Designing a minibinder against a Roadblock/LAMTOR2 domain

The site posed two chemical problems at once. It offered the edge of a beta strand, whose backbone needed hydrogen-bond partners, and beside it a helical surface where greasy side chains lay among histidines and a lysine. A binder had to pair with the one while covering the other. The target was a Roadblock/LAMTOR2 domain-containing protein from Geobacteraceae. Every structure and outcome described here came from computation, and none from experiment.

The target sequence was MPFKRLLTSLVEAVPGASGAILADWEGEAVEQHTDGDAFEIKVAAAHWGILLTHFKGLHHKYETGPVQQSVITTDQQHVIVGAVGDDYALVMTMNRNALPLLALNKFRETAALLHKEIY

The starting binder, 92 residues long, was MKRLSRLKAEIFFSDPDTGDEAAFVLILRIDDIDPDDPDRLVRASAELYRLDGDDGPTLLFRFDAEIPVDEIDDPELRAAFKALLSFWRAVS

Computed backbone of the complex, before any changes:
Amino acid sequence: MPFKRLLTSLVEAVPGASGAILADWEGEAVEQHTDGDAFEIKVAAAHWGILLTHFKGLHHKYETGPVQQSVITTDQQHVIVGAVGDDYALVMTMNRNALPLLALNKFRETAALLHKEIY
Amino acid sequence: MKRLSRLKAEIFFSDPDTGDEAAFVLILRIDDIDPDDPDRLVRASAELYRLDGDDGPTLLFRFDAEIPVDEIDDPELRAAFKALLSFWRAVS
């Protein structure tokens, strides 16, 4: 099962990354890689459905295409959430010193590889 | 002393038919006066920007911090900011 390897490679490719989770629509980890306490990434994984579903309303209001990812920056870290097909999400965390838009490039590559493995 | 927090959500959209992309920034500033109270009220200011390539961000919406997010009239904006506030409560 290549999921662990893909998540590990994503985290290793991004300086300052702390973990990644492939989650189902219930927010449960299908696979994860973390370098310590997984609390915040598990919370983000549990909320990804709510976040992306409610951000979807913006595309109707402002006539864009569908939502792909969100990068959320808190006082403590950056979090990236993004859909993998219709049934899964990829979630990634990194410290505030990381470069979240560079991370987003690697995130998108990993999400595409995960999509190919799942579907 | 009050606990002041700031969240930024960059949201990326793509149209699969045209390849057109759009990005928005949601900014939520939170005044969490009593974090130990399980029924605590959180006041927030909310801003929405559209990122318009080289022209810089265009402000689309602003809501004042002294009014709860639940009072935003637009249902799509209310839902987006409430989701972001819920996320903040879970991670803070």

In the starting model, the binder's first strand ran along the target's strand from Gln68 to Thr73, and the binder's helix lay across the target's Leu51, Phe55 and Leu58. Each mutant was made from the best design so far, the incumbent, and compared with it. All edits were to the binder.

We begin with S5G, in the first strand, where serine grazed the target's Asp75. What happened to predicted binding was that it went down. Glycine made no lasting contact with the target. So light a touch seemed little to lose, and glycine's flexibility may also have loosened the strand.

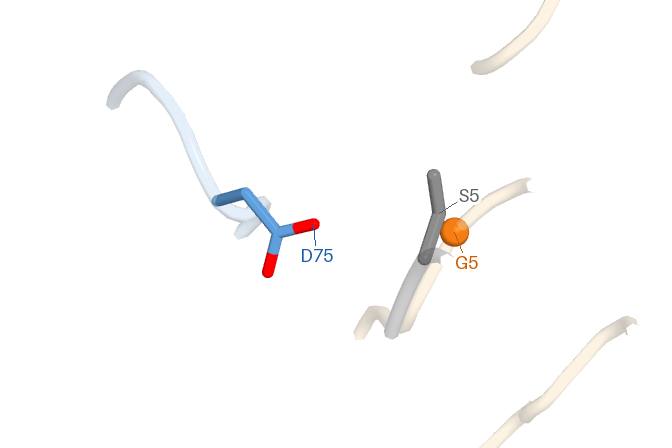
S5G beside the target's Asp75, with the old side chain gray, the new one orange and target residues blue. Dashes in these pictures mark polar contacts in a single prediction; some don't hold up in repeat predictions, and the text doesn't count them.

A79G removed a methyl group in the helix that rested on the target's His54. Against the incumbent, the mutant was predicted to be equivalent. Glycine only brushed the histidine, suggesting that this small contact contributed little.

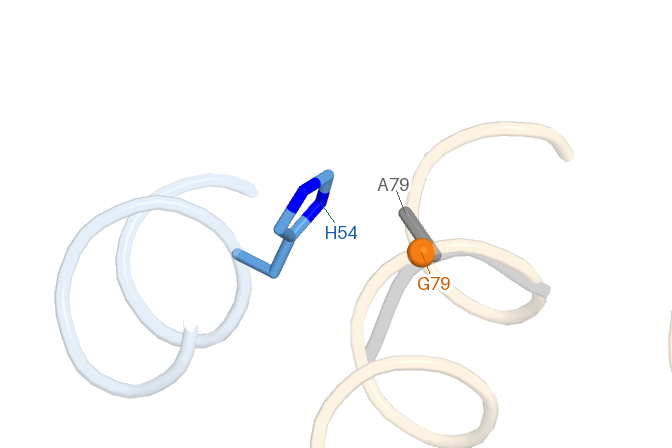
A79G beside the target's His54.

The next mutant combined F12R and A80R. Phe12, in the first strand, paired its backbone with the target's Gln68 and Gln69 and laid its ring on Val71 and Leu104. Ala80, in the helix, sat against the target's Phe55 and Leu58. With these edits, the predicted interaction was severely undermined, and no reliable bound arrangement emerged. Both put a long, charged side chain against nonpolar surface, a likely cause, though the blame could not be divided between them.

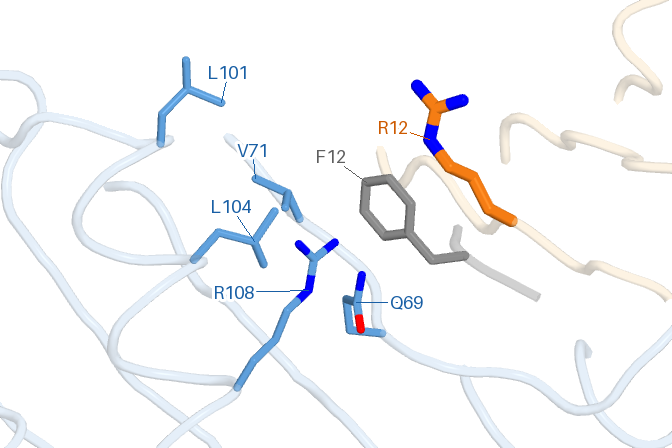
F12R with the target's Gln69, Val71, Leu101, Leu104 and Arg108.

S86D replaced a helix serine that skimmed the target's His47. Predicted binding held. Aspartate stayed just as peripheral, and the binder's Ala83 lost contact with the target's Ile50. The acid apparently found no useful partnership with the histidine.

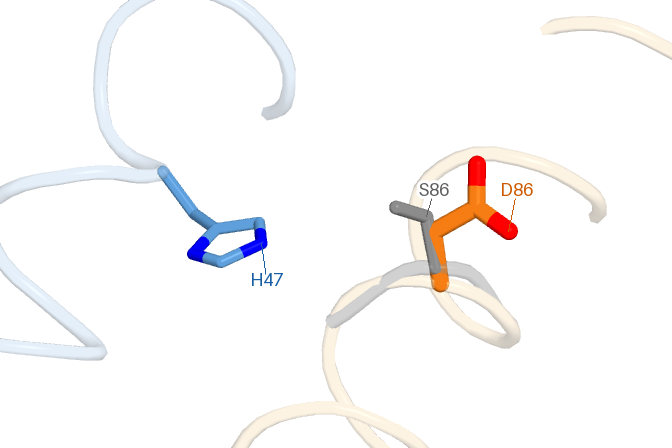
S86D beside the target's His47.

L60D, in the fourth strand, changed a leucine lying against the target's Tyr62. In the prediction, binding stayed put. Aspartate kept the contact and hydrogen-bonded to the tyrosine, while the binder's Leu48 reached the target's Leu58. These gains may have offset the lost greasy surface.

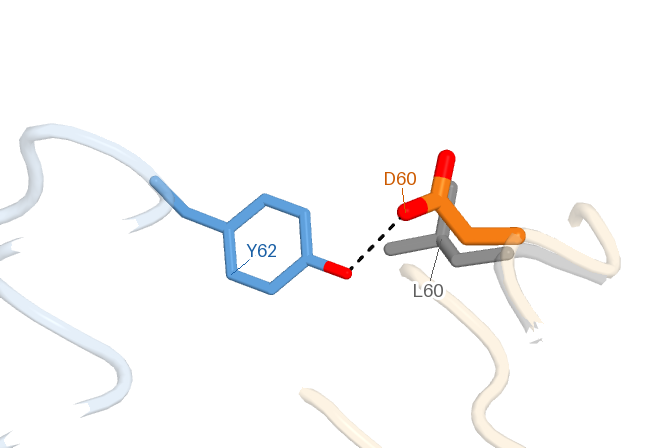
L60D beside the target's Tyr62.

L7V shortened a first-strand leucine that lightly touched the target's Thr73 and Thr74. This mutant was predicted to bind better and became the incumbent. Valine added only a glancing contact with the target's Ile72, hardly an explanation. Beta-branched residues favor strands, so it may have steadied the binder's pairing edge.

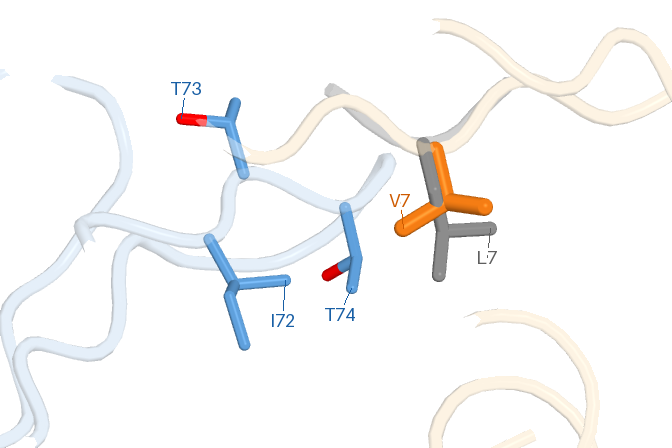
L7V with the target's Ile72, Thr73 and Thr74.

E76Y replaced a helix glutamate that lay against the target's Gly57. Due to this edit, the modelled interaction was undermined. Tyrosine settled on the target's His54 and Leu58, and the binder's Ser86 and Phe87 gained contacts farther along. But the binder's Asp74 and Leu77 both left the target's Lys61, breaking the Asp74 salt bridge. The bulky ring seemed to have shifted the helix, trading away more than it gained.

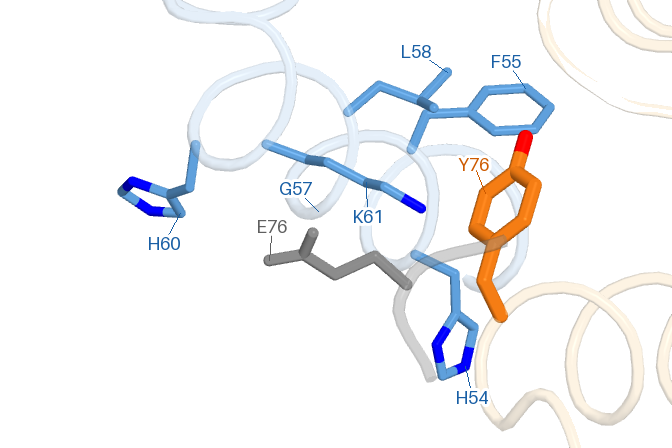
E76Y with the target's His54, Phe55, Gly57, Leu58, His60 and Lys61.

L48F enlarged a third-strand leucine that met the target's Tyr62. Binding was predicted to hold. Phenylalanine touched both Tyr62 and Leu58 on the target, while the binder's Leu77 slipped off the target's Lys61, perhaps an even exchange.

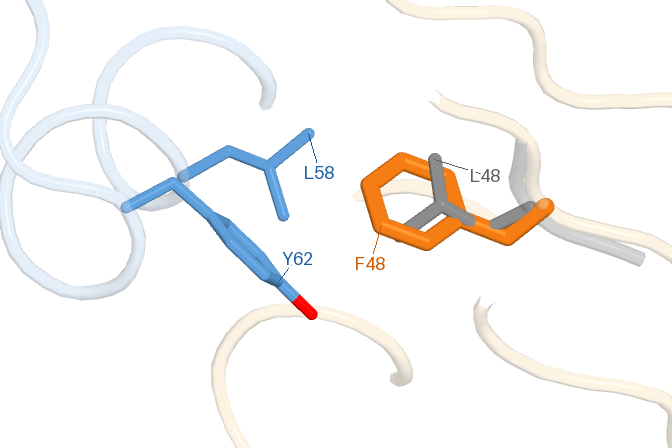
L48F with the target's Leu58 and Tyr62.

A79G then returned, now alongside Val7, with the helix alanine still resting on the target's His54. Predicted binding stayed where it was. Glycine again made only faint contact, supporting the view that this methyl group was dispensable.

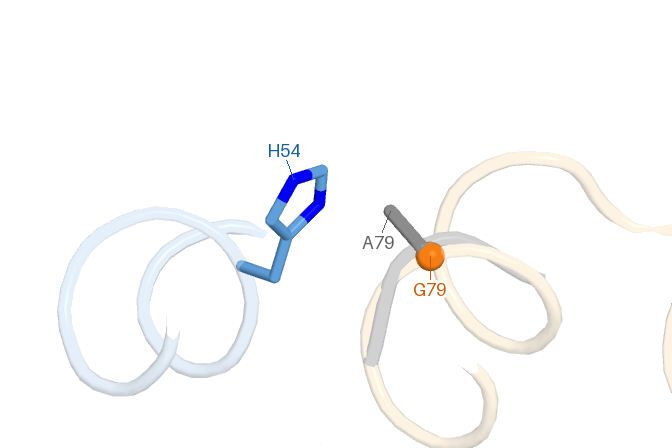
A79G with the target's His54.

F87Y added a hydroxyl to a helix ring nestled among the target's Ala44, His47, Leu51, Ile72 and Val79. The mutant was predicted to be worse than the incumbent. Tyrosine lay instead against the target's Val43, His47 and Trp48 and hydrogen-bonded to Gln77. Some contacts appeared elsewhere, but the binder's Asp74 lost its salt bridge to the target's Lys61. The largely nonpolar pocket probably could not accommodate the hydroxyl, so the ring moved and the binder moved with it.

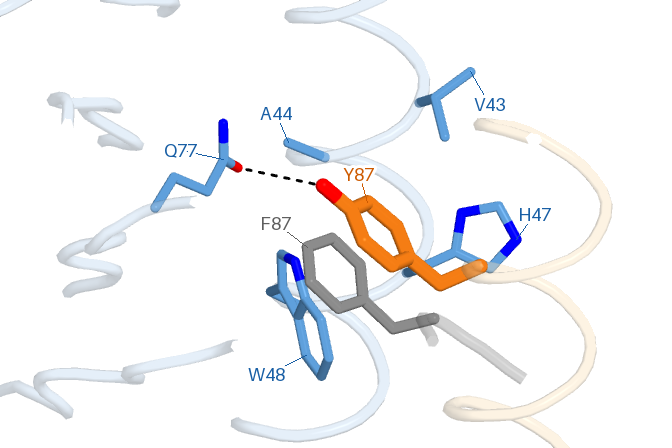
F87Y with the target's Val43, Ala44, His47, Trp48 and Gln77, the old binder overlaid on the new pose.

F24V and A90K came together. Phe24, in the second strand, touched the target's Tyr62 and Thr64, and Ala90, in the helix, touched its His47. The predicted interaction was undisturbed. Valine met the target's Leu58 and Tyr62, and lysine stayed on His47. Several other contacts came and went, consistent with an adaptable surface, though opposing effects of the two edits could not be excluded.

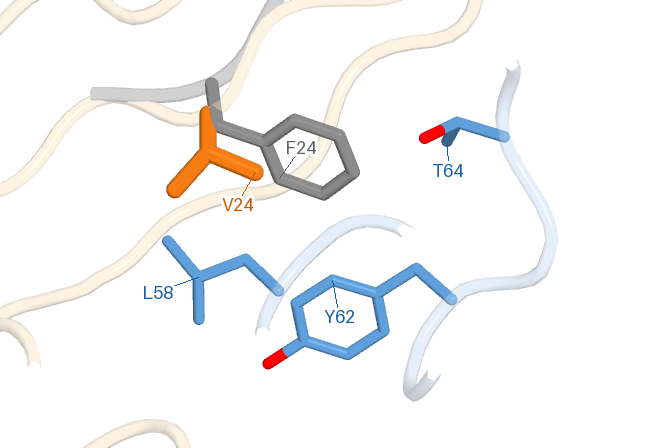
F24V with the target's Leu58, Tyr62 and Thr64.

E10D shortened a first-strand glutamate whose backbone hydrogen-bonded to the target's Ser70 and Val71. Computed binding held. Aspartate kept the same bonds and the same charge, so side-chain length seemed to matter little.

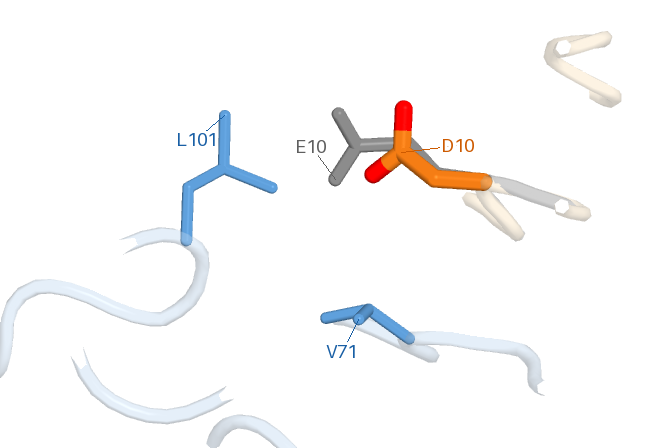
E10D with the target's Val71 and Leu101.

S14F was paired with A79E. Ser14, in the loop after the first strand, made backbone hydrogen bonds to the target's Pro66 and Gln68 and leaned on Gln68. Ala79 rested on the target's His54. What predicted binding did was stay put. Phenylalanine kept the Gln68 packing without those bonds, and glutamate stayed on His54. The binder's Phe13 and Pro16 left the target's Pro66, but its Glu21 gained a salt bridge to the target's Arg108, which may have helped compensate.

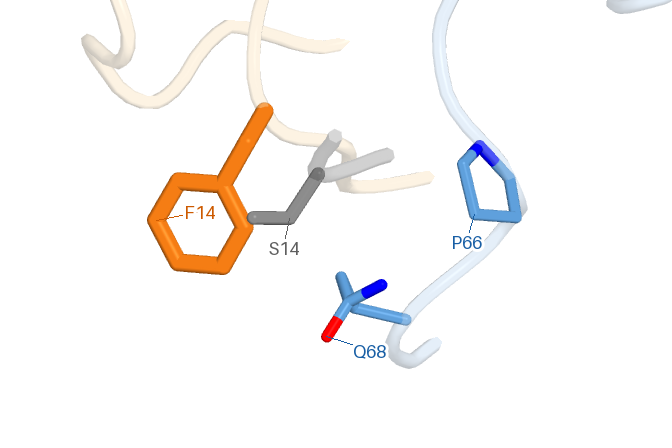
S14F with the target's Pro66 and Gln68.

F12Y added a hydroxyl to the first-strand ring, which in this incumbent lay on the target's Val71, Leu101 and Leu104 while its backbone paired with Gln68 and Gln69. The prediction put mutant and incumbent about level. Tyrosine kept the pairing and, of the ring's contacts, only Leu104. An aromatic ring apparently sufficed without touching the whole patch.

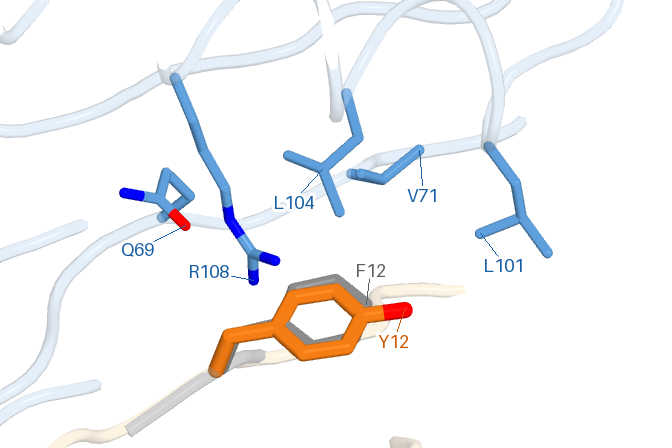
F12Y with the target's Gln69, Val71, Leu101, Leu104 and Arg108.

A83Q lengthened a helix alanine that fitted against the target's Ile50, Leu51 and His54. The change undermined the predicted interaction. Glutamine touched only Ile50. Despite gains by the binder's Phe12 and Phe87, its Ala80 lost the target's Leu58, and its Asp74 and Leu77 stopped packing on the target's Lys61. The larger, polar side chain probably wedged the helices apart.

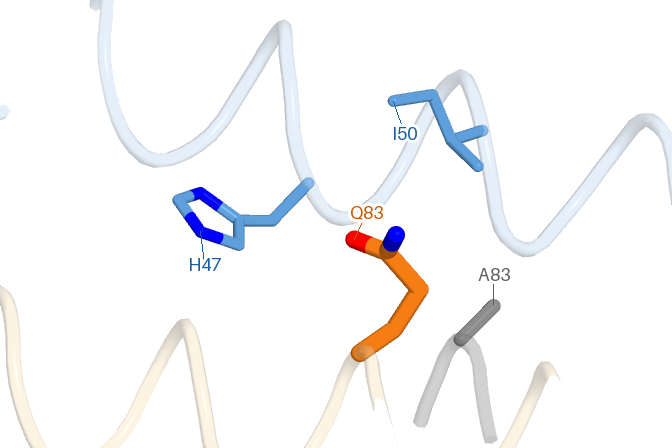
A83Q with the target's His47 and Ile50, the old binder overlaid on the new pose.

K8A and L77D were made together. Lys8, in the first strand, paired its backbone with the target's Thr73, and Leu77, in the helix, lay on the target's Lys61. Predicted binding worsened. Alanine kept the pairing, and aspartate kept the lysine contact and even added a salt bridge, so the contacts did not explain the result. Alanine suits a strand poorly and aspartate a helix, and either could have been responsible.

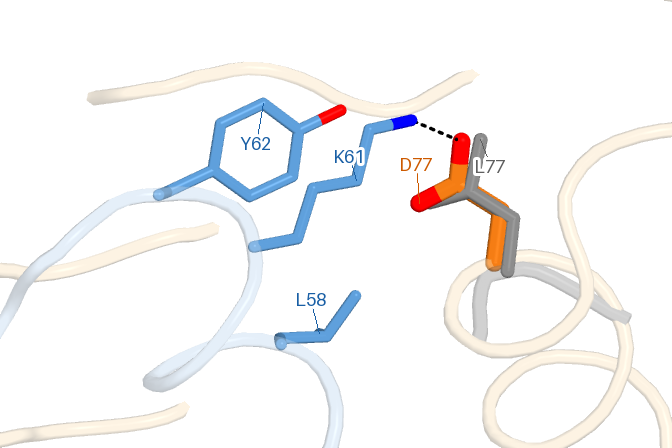
L77D with the target's Leu58, Lys61 and Tyr62.

Another mutant joined S14A with F61R. The loop's Ser14 lay on the target's Gln68 and hydrogen-bonded through its backbone to Pro66 and Gln68. The binder's Phe61, in the fourth strand, had no persistent target contact. Predicted binding went up, and this mutant became the incumbent, carrying both edits forward with L7V. Alanine stayed on Gln68 and made backbone bonds to the target's Gly65 and Pro66. Arginine lay against the target's Tyr62, although close to the like charge of its Lys61. The binder's Ile11, Phe13 and Pro16 gained contacts, while others were lost, including that of Phe12 with the target's Val71. Extended backbone pairing or the new tyrosine contact might have helped, but neither edit was tested alone.

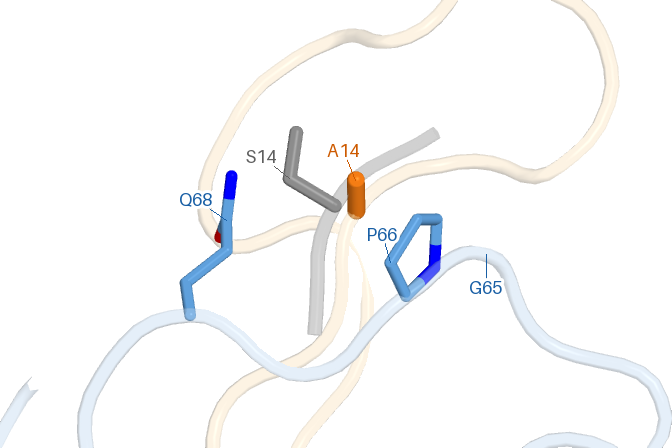
S14A with the target's Gly65, Pro66 and Gln68.

S86D was tried on this incumbent, whose helix serine still skimmed the target's His47. The two designs were predicted to be equivalent. Aspartate again barely reached the histidine, as expected for a position at the rim.

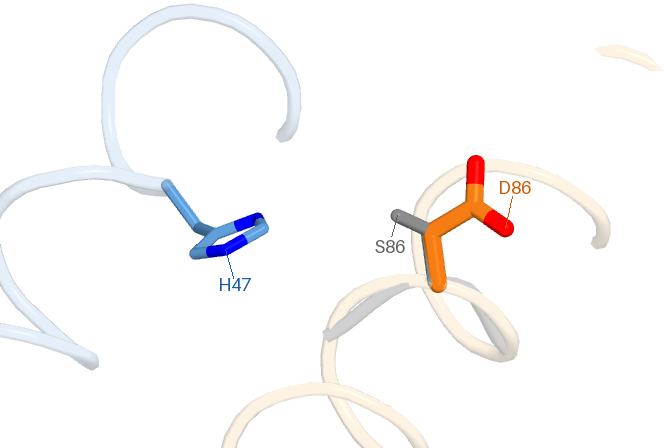
S86D with the target's His47.

E10L replaced the first-strand glutamate, whose backbone paired with the target's Val71. Due to this edit, the modelled interaction was weakened. Leucine preserved the pairing, and the binder's Glu21 and Phe24 gained contacts. However, the binder's Ser5 lost a hydrogen bond to the target's Asp75, its Lys8 stopped packing on Thr73, and its Phe13 left Leu58. Since aspartate had been tolerated, the position may have preferred an acidic or polar side chain, though no direct contact showed why.

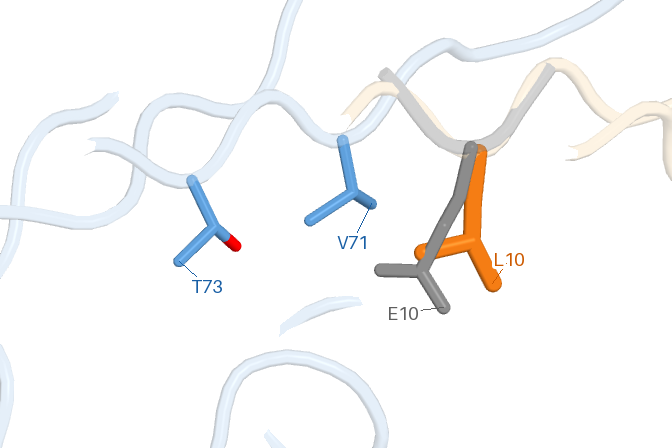
E10L with the target's Val71 and Thr73.

The best design overall therefore carried L7V, S14A and F61R. It was predicted to bind far better than the starting design, and its interface was modelled with confidence.

Its sequence was MKRLSRVKAEIFFADPDTGDEAAFVLILRIDDIDPDDPDRLVRASAELYRLDGDDGPTLLRRFDAEIPVDEIDDPELRAAFKALLSFWRAVS

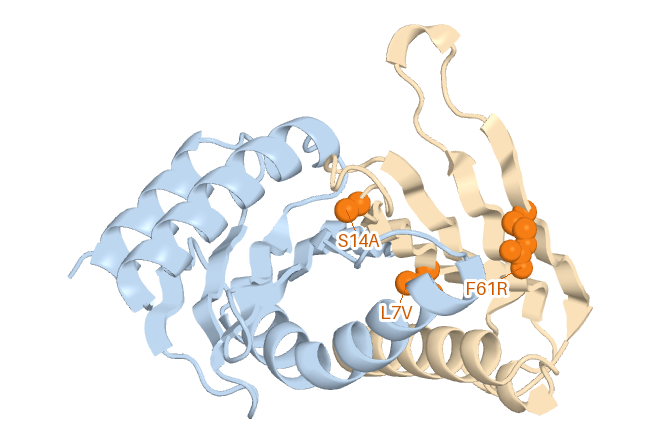
The whole final complex, with the target pale blue, the binder pale orange and the side chains that differ from the start as orange spheres.

What the predictions favored was, first, a well-paired strand. Binder positions 8, 10, 12 and 14 supplied backbone hydrogen bonds along the target from Thr73 to Gly65. Valine was preferred to leucine at 7, serine to glycine at 5, and an acid to leucine at 10. Position 12 accepted either phenylalanine or tyrosine against the target's Leu104. The binder's Ala9, Ile11 and Phe13, never varied, covered nonpolar surface around the target's Phe55, Leu58 and Val67. Alanine at 14 and arginine at 61 were favored as a pair.

They also favored a closely seated helix, with phenylalanine at binder position 87 in the pocket by the target's Leu51 and Ile72, small alanines at 83 and probably 80, and the binder's Asp74 within reach of the target's Lys61. Binder positions 48, 60, 79 and 86 tolerated the changes tried. The things to avoid, by these predictions, were added bulk at 76 or 83, a hydroxyl on the ring at 87, arginines at 12 and 80 together, and alanine at 8 combined with aspartate at 77. A new hydrogen bond or salt bridge was no guarantee of better predicted binding, and keeping the strand paired and the helix seated appeared to matter more.